Designing an antibody Fv against ATP synthase subunit F

On subunit F of the Anaerococcus ATP synthase, the binder covers a helix, the loops at either end of it and part of the neighbouring strands. This surface is largely hydrophobic, with a few charged side chains. All structures and binding effects here are computed rather than measured, and may be mistaken.

Target sequence: MKAKIITNDMSLLLGFRLGGIEGVIVEKENEISENFQKLAKEKDLALIIFSKFCYEKIKKEVEDYRVDNATPLVVVLD

Starting Fv: VH: QITLKESGPTLVKPTQTLTLTCTFSGFSLGTDVLIVSWIRQPPGKALEWLASILINDFKLYNPSLKSRLTVTKDTSKNQVVLTMTNMDPVDTATYYCARFGSDDKLYWGQGTLVTVSS VL: DIQMTQSPSSLSTSVGDRVTITCRASQDIKYILAWYQQKPGKAPKLLIYDASNLQSGVASRFSGSGSGTDFTFTISSLQPEDVATYFCQQYYAQPVTFGQGTKLEIK

This is the structural model for those sequences.
Amino acid sequence: MKAKIITNDMSLLLGFRLGGIEGVIVEKENEISENFQKLAKEKDLALIIFSKFCYEKIKKEVEDYRVDNATPLVVVLD
Amino acid sequence: QITLKESGPTLVKPTQTLTLTCTFSGFSLGTDVLIVSWIRQPPGKALEWLASILINDFKLYNPSLKSRLTVTKDTSKNQVVLTMTNMDPVDTATYYCARFGSDDKLYWGQGTLVTVSS
Amino acid sequence: DIQMTQSPSSLSTSVGDRVTITCRASQDIKYILAWYQQKPGKAPKLLIYDASNLQSGVASRFSGSGSGTDFTFTISSLQPEDVATYFCQQYYAQPVTFGQGTKLEIK
């Protein structure tokens, strides 16, 4: 089982990466959406963690995805 | 302020189970902590990551030790607990808990030395 | 697991000297490496992440470089307060793994 983080905040990413949770730094809405879509299709991914900033940029897209998809789980920080 | 303190036995006999508790002060484990990790350091040797537990109770274990490790949290007590079975003298180490939280800060406890000997 | 090998294991030098410590990974970890300082009886302190990025609040005399399998940590001018053990950490793949450390002393 794996977890990954999508964030705009390097210090937040560093804390998770040092603990073995890989992620990406993104700020632009199209990049956030692209990364979300790639991660949502990964077979072994159980959890996507969002910074509040990143989640708010694509909130509707994520919520729409969750209507029809039980996995991965989504956690929003802050 | 925010502090972490490891507690548990300092001496354990071979084959026994070690239980260590990390107690958090200055914040709430249920709302303010994103990830807690357990790391150990044998005397004079490299640090070794053991396990991590996330805010949503998702758990990660070092594959080489997974069969011996359990990590849990108790938000009502503000504690994270590590259990390690079948202790051996090679498991003698200083055990640390480390916390990364919503404040983007990494905090380590001061560590507790656990000696495994008969 | 990815093995991290540091060199040297210990080093004794003078205040003001340039200190160089190396870390080698058993496989390509790109730039996904951190450097820590640990003083006796204390928890590690993160100095450098992603091979070359200085953590906030860390003195500018500390630096890091490298990618792939070979990494270098440098103290440009050693200060008395820099006496510690220094070690690297890869976080490219699970499990995260650490170098064995380099004990730095002042002559």
């Amino acid at each position: 089982m794996k977890a990954k983080i999508i964030t705009n905040d390097m210090s937040l990413l560093l804390g998770f990466r040092l603990g073995g949770i890989e992620g990406v730094i993104v700020e632009k809405e199209n990049e956030i959406s692209e990364n979300f879509q790639k991660l949502a299709k990964e077979k072994d991914l159980a959890l996507i963690i969002f910074s509040k900033f990143c989640y708010e940029k694509i909130k509707k897209e994520v919520e729409d995805y969750r209507v029809d998809n039980a996995t991965p789980l989504v956690v929003v920080l802050d | 302020q925010i502090t972490l303190k490891e507690s548990g036995p300092t001496l354990v006999k071979p084959t026994q189970t070690l239980t260590l508790t990390c107690t958090f002060s200055g914040f709430s484990l249920g709302t303010d902590v994103l990830i807690v990790s357990w790391i150990r350091q044998p005397p004079g040797k490299a640090l070794e990551w053991l396990a991590s537990i996330l805010i949503n109770d998702f758990k990660l274990y070092n594959p080489s030790l997974k069969s011996r490790l359990t990590v849990t949290k108790d938000t009502s007590k503000n504690q994270v607990v590590l259990t390690m079975t079948n202790m051996d003298p090679v498991d003698t180490a200083t055990y640390y808990c480390a916390r990364f939280g919503s404040d983007d800060k990494l905090y380590w406890g001061q560590g507790t030395l656990v000696t495994v000997s008969s | 697991d990815i093995q991290m090998t540091q060199s040297p294991s210990s080093l004794s030098t003078s205040v003001g000297d340039r200190v160089t410590i190396t870390c080698r990974a058993s496989q390509d970890i790109k730039y996904i490496l951190a450097w820590y300082q640990q003083k006796p009886g204390k928890a590690p302190k993160l100095l450098i992440y992603d091979a070359s990025n200085l953590q906030s609040g860390v003195a500018s005399r500390f630096s890091g470089s490298g990618s792939g399998t070979d990494f270098t940590f440098t103290i440009s001018s050693l200060q008395p307060e820099d006496v510690a053990t220094y070690f690297c950490q890869q976080y490219y793949a699970q499990p995260v793994t650490f170098g064995q450390g380099t004990k730095l002393e002042i002559k």

Numbering runs sequentially along each chain. Binder residues are marked VH or VL, and unmarked residues belong to the target. Each candidate is compared with the current lead, the best design so far.

1. VH L54D, F100V and L106G replace side chains that rest, respectively, on the target's Ile21 and Ile49, on Ser11, Leu12, Gly15 and Phe16, and on Leu18. Do they compromise binding? Result: Yes, predicted binding is compromised. The complex cannot be modelled reliably. Lost hydrophobic packing is a plausible cause, but no single mutation can be blamed.

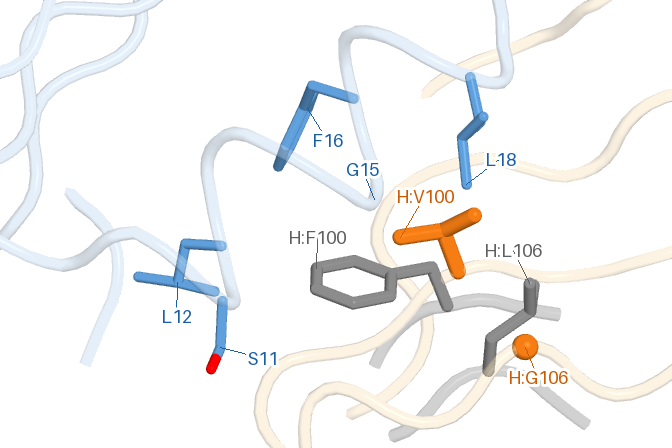
VH F100V and L106G near target Leu12, Phe16 and Leu18, with old side chains gray, new ones orange and target residues blue. Only one of the repeated predictions is pictured each time, with dashes for its possible hydrogen bonds; a bond that most other predictions lack is treated as absent in the text.

2. VL Y91V shrinks a CDR-L3 residue lying against Arg17. Is it an upgrade? Result: Yes, a predicted upgrade, and it becomes the current lead. Valine touches both Arg17 and Glu22, so a compact side chain may fit these surroundings more easily.

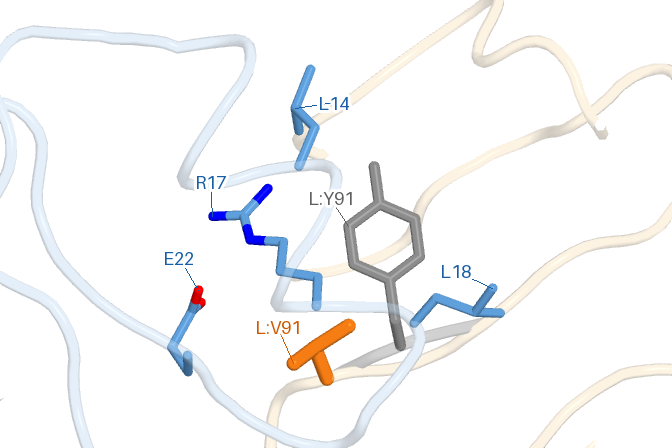
VL Y91V beside target Arg17 and Glu22.

3. VH Ile35, in CDR-H1, contacts Phe16. If the current lead acquires VH I35D, which way does binding move? Result: Downward, the prediction says. Aspartate still meets Phe16 and hydrogen-bonds to the Gly19 backbone, but VH Ser52 loses its own bond there. Burying a charge probably costs more than this exchange returns.

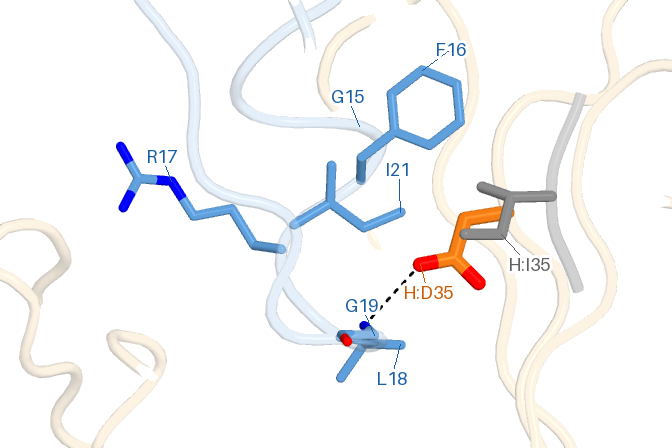
VH I35D beside target Phe16 and Gly19.

4. VL I32N changes a CDR-L1 residue that only grazes Glu22. Does binding suffer? Result: Yes, it is predicted to weaken. Asparagine forms a hydrogen bond to Arg17, while VH Ile39 and VH Trp108 lose contact with Leu18. The new bond may not make up for that packing.

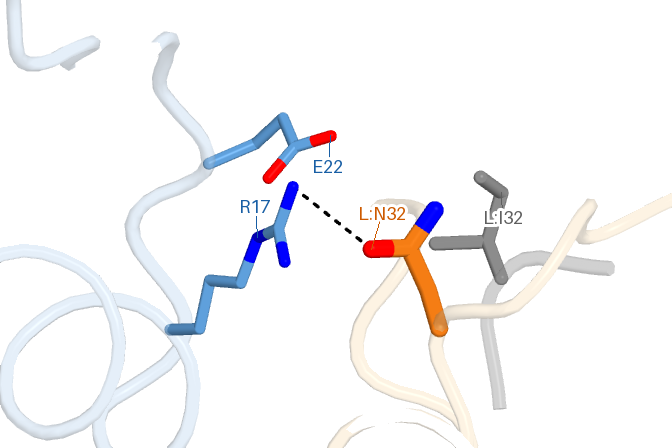
VL I32N near target Arg17 and Glu22.

5. VH F58L removes a CDR-H2 ring nestled against Met1, Ala46 and Leu47. Is this an upgrade? Result: No, a large predicted downgrade. No dependable structure emerges, but leucine may be unable to cover this patch as the broad, flat ring does.

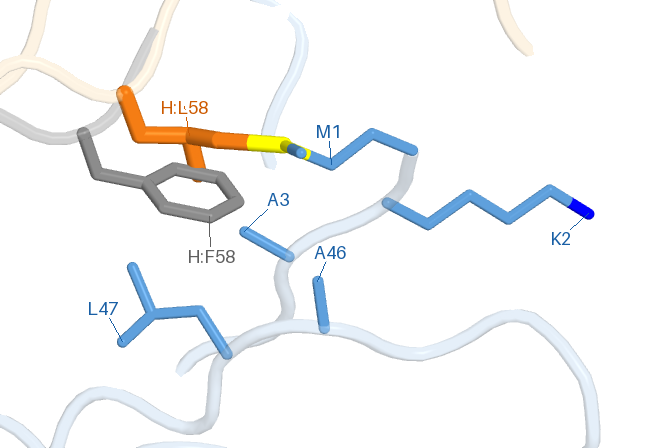
VH F58L among target Met1, Ala46 and Leu47.

6. VH Asp104, in CDR-H3, touches Ser11 and sits near Asp9, another negative charge. Where would VH D104K take binding? Result: Sharply upward in the prediction, and the mutation joins the current lead. Lysine forms a salt bridge with Asp9 and lies along Ser11 and Leu12. Turning repulsion into attraction likely explains the gain.

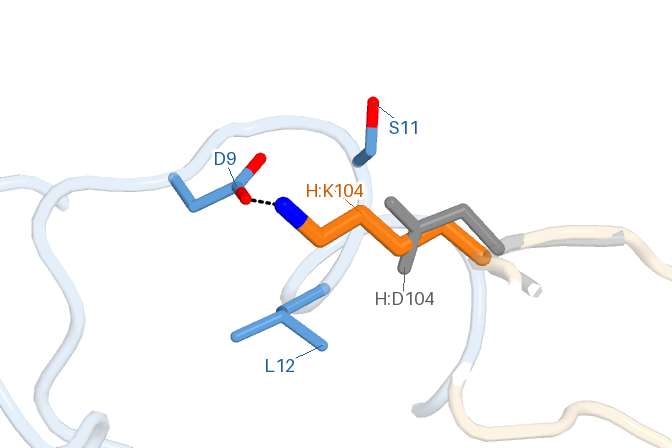
VH D104K beside target Asp9, Ser11 and Leu12.

7. VL I32Y puts a ring where isoleucine brushes Glu22. Does it compromise binding? Result: No, predicted binding is about the same, and the current lead stays. Tyrosine leans on Arg17, which also gains backbone hydrogen bonds with VL Val91 and VL Tyr92. Lost VH contacts with Phe16, Leu18 and Gly19 may cancel these gains.

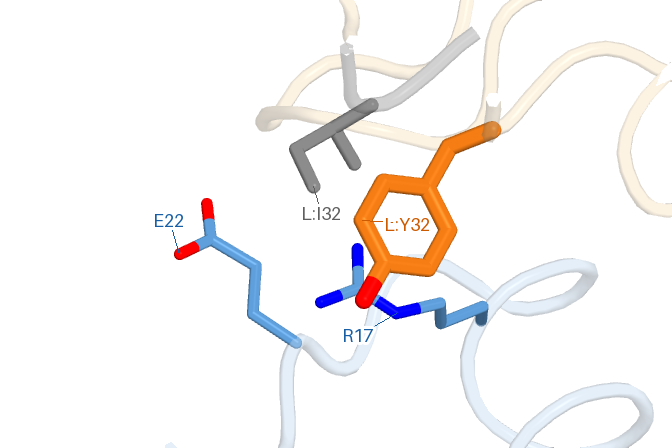
VL I32Y near target Arg17 and Glu22.

8. VH N56G strips away a CDR-H2 side chain that meets Val75. Is that an upgrade? Result: No, a computed downgrade. Glycine makes no lasting target contact, and although VH Ile55 reaches Val75, VH Leu54 loses Ile49. A more flexible loop may hold the strands less well.

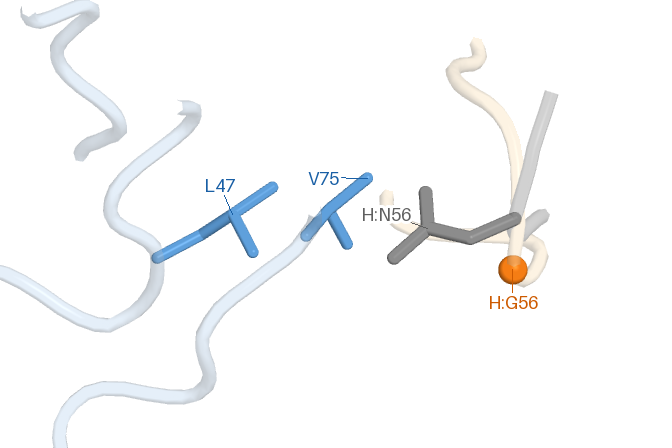
VH N56G near target Leu47 and Val75.

9. VL Val91 rests on Arg17. If VL V91Y restores the starting residue, which way does binding go? Result: Downward, by prediction. Tyrosine adds a hydrogen bond to Arg17, but VL Leu46 loses Leu14. As candidate 2 suggests, the ring seems harder to accommodate among these neighbours.

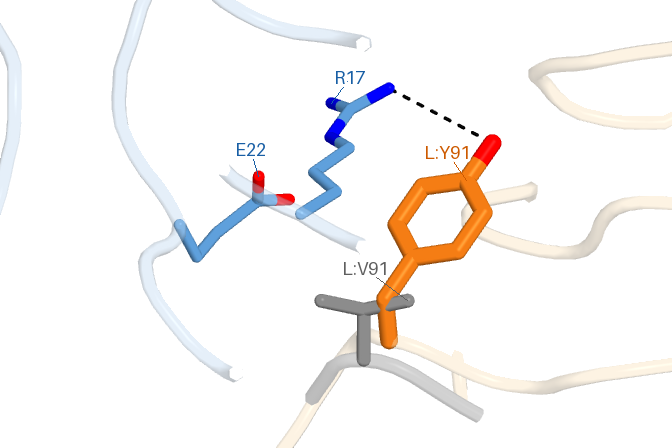
VL V91Y beside target Arg17 and Glu22.

10. VL I32Y, V91Y and Q94S arrive together. The old residues, in that order, skim Glu22, contact Arg17 and hydrogen-bond to the Gly20 backbone. Does the set compromise binding? Result: It doesn't; it strengthens predicted binding, and all three enter the current lead. VL Tyr32 lies against Arg17, while VL Tyr91 spans Leu14, Arg17 and Leu18. Backbone hydrogen bonds link VL Tyr91 and VL Tyr92 to Arg17, and VL Ser94 to Glu22. Neither tyrosine helps alone and the serine is untested alone, so the credit belongs to the combination.

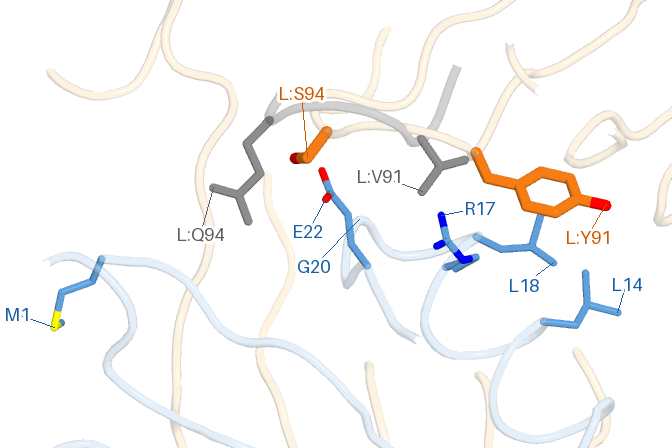
VL V91Y and Q94S near target Leu14, Arg17, Leu18, Gly20 and Glu22.

11. VH F100L replaces the CDR-H3 ring covering Leu12 and Gly15. Is it an upgrade? Result: No, a steep predicted downgrade. Leucine keeps both contacts and adds Phe16, but VH Lys104 loses Ser11 and VL Tyr91 loses Leu18. The contacts hardly explain so large a drop; perhaps a ring better fills the space over a helical glycine.

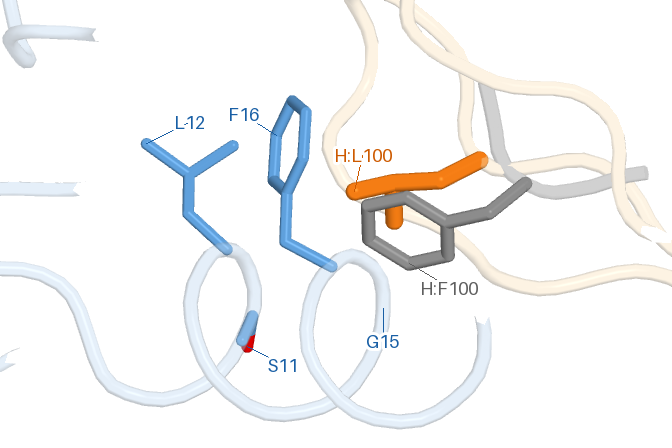
VH F100L beside target Leu12, Gly15 and Phe16.

12. VH Leu54, in CDR-H2, sits among Phe16, Ile21 and Ile49. With VH L54I, where does binding move? Result: Probably nowhere; the prediction stays flat and the current lead is kept. Isoleucine trades Phe16 for Leu47, suggesting that either hydrophobic shape serves.

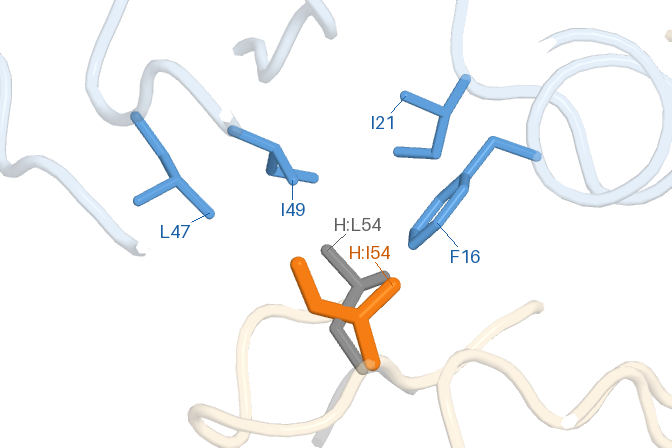
VH L54I among target Phe16, Ile21, Leu47 and Ile49.

13. VL S94D alters the CDR-L3 residue that shares a backbone hydrogen bond with Glu22. Does it compromise binding? Result: Yes, predicted binding falls greatly. The bond disappears, aspartate sits close to Glu22, and VL packing on Arg17 and Leu18 diminishes. Repulsion between the two acids is the likely cause.

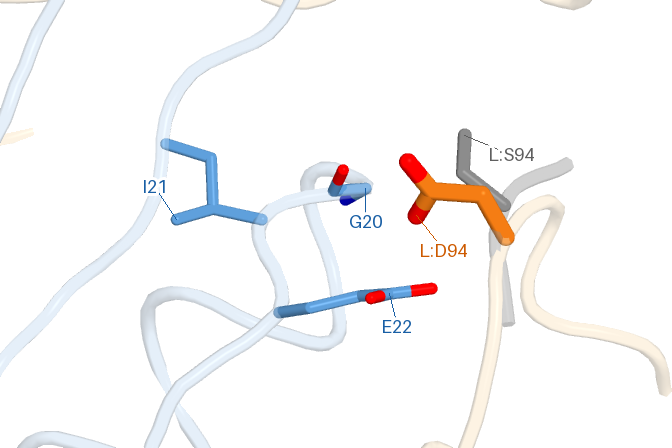
VL S94D near target Gly20, Ile21 and Glu22.

14. VH L34W, VH N56T and VL Y32N change residues touching Phe16, Val75 and Arg17, respectively. Is this candidate an upgrade? Result: No, a major computed downgrade. Tryptophan reaches Leu12, Phe16 and Leu77, and threonine keeps Val75, but asparagine scarcely meets Arg17. Crowding by tryptophan or poorer cover of Arg17 could contribute, though the effects cannot be separated.

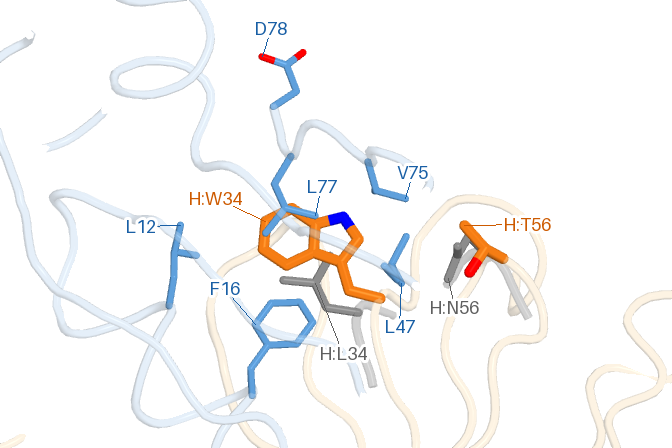
VH L34W and N56T near target Leu12, Phe16, Val75 and Leu77.

15. VH Leu60, in CDR-H2, lies against Ile21. Suppose the current lead acquires VH L60E: which way does binding move? Result: Far downward, the prediction says. Glutamate still touches Ile21, but VH contacts with Ile49, Val75 and Ser11 vanish. A charge is probably costly against this hydrophobic surface.

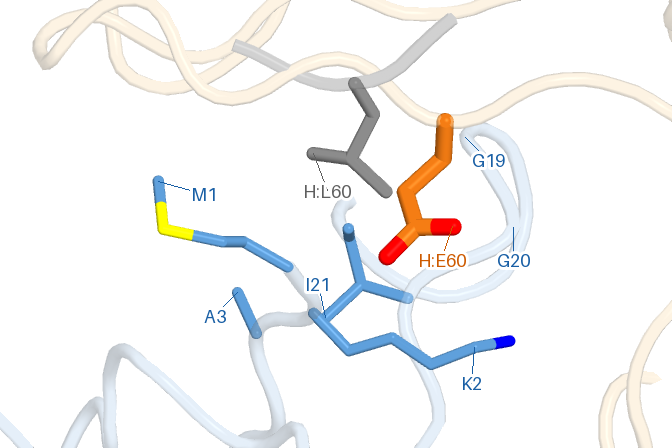
VH L60E near target Gly19, Gly20 and Ile21.

16. VH S52T, VH L60S and VL Y92N replace residues that, in order, hydrogen-bond to the Gly19 backbone, touch Ile21 and share a backbone hydrogen bond with Arg17. Does binding suffer? Result: No, predicted binding is about level, and the current lead stands. Both bonds survive, threonine adds packing on Gly19, and serine only just reaches Ile21. A small neutral residue at VH 60 seems tolerable, at least in this company.

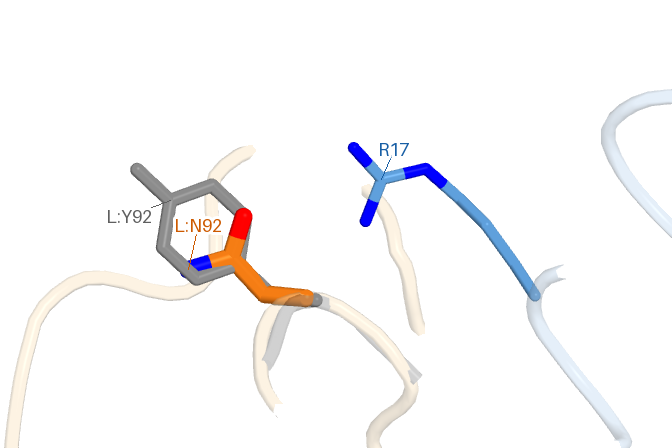
VL Y92N beside target Arg17.

The best design overall is candidate 10, predicted to bind far better than the start, with a confidently modelled interface. It carries VH D104K, VL I32Y and VL Q94S, with VL 91 back at its original tyrosine.

Final Fv: VH: QITLKESGPTLVKPTQTLTLTCTFSGFSLGTDVLIVSWIRQPPGKALEWLASILINDFKLYNPSLKSRLTVTKDTSKNQVVLTMTNMDPVDTATYYCARFGSDKKLYWGQGTLVTVSS VL: DIQMTQSPSSLSTSVGDRVTITCRASQDIKYYLAWYQQKPGKAPKLLIYDASNLQSGVASRFSGSGSGTDFTFTISSLQPEDVATYFCQQYYASPVTFGQGTKLEIK

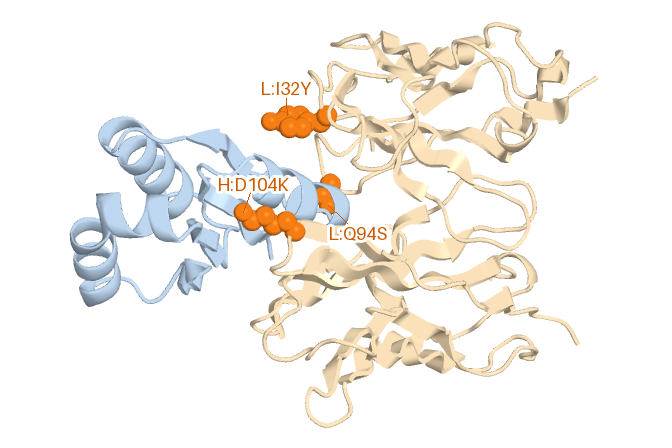
The final complex, with the target pale blue, the binder pale orange and the side chains that differ from the start as orange spheres.

For this target, the predictions favor a hydrophobic centre with two aromatic anchors: VH Phe58 against Met1, Ala46 and Leu47, and VH Phe100 over Leu12 and Gly15. Leucine is a poor substitute for either. Around them, the favored design has aliphatic residues at VH 34 and 35 for Phe16, leucine or isoleucine at VH 54 for Ile21 and Ile49, an uncharged residue at VH 60, and a side chain at VH 56 that reaches Val75.

At the charged positions, the predictions favor lysine at VH 104 opposite Asp9, and tyrosines at VL 32 and 91 around Arg17, taken as a set with VL Ser94. Without those partners, valine does better at VL 91. They disfavor asparagine at VL 32, glycine at VH 56, and acidic side chains either near Asp9 and Glu22 or against Phe16 and Ile21.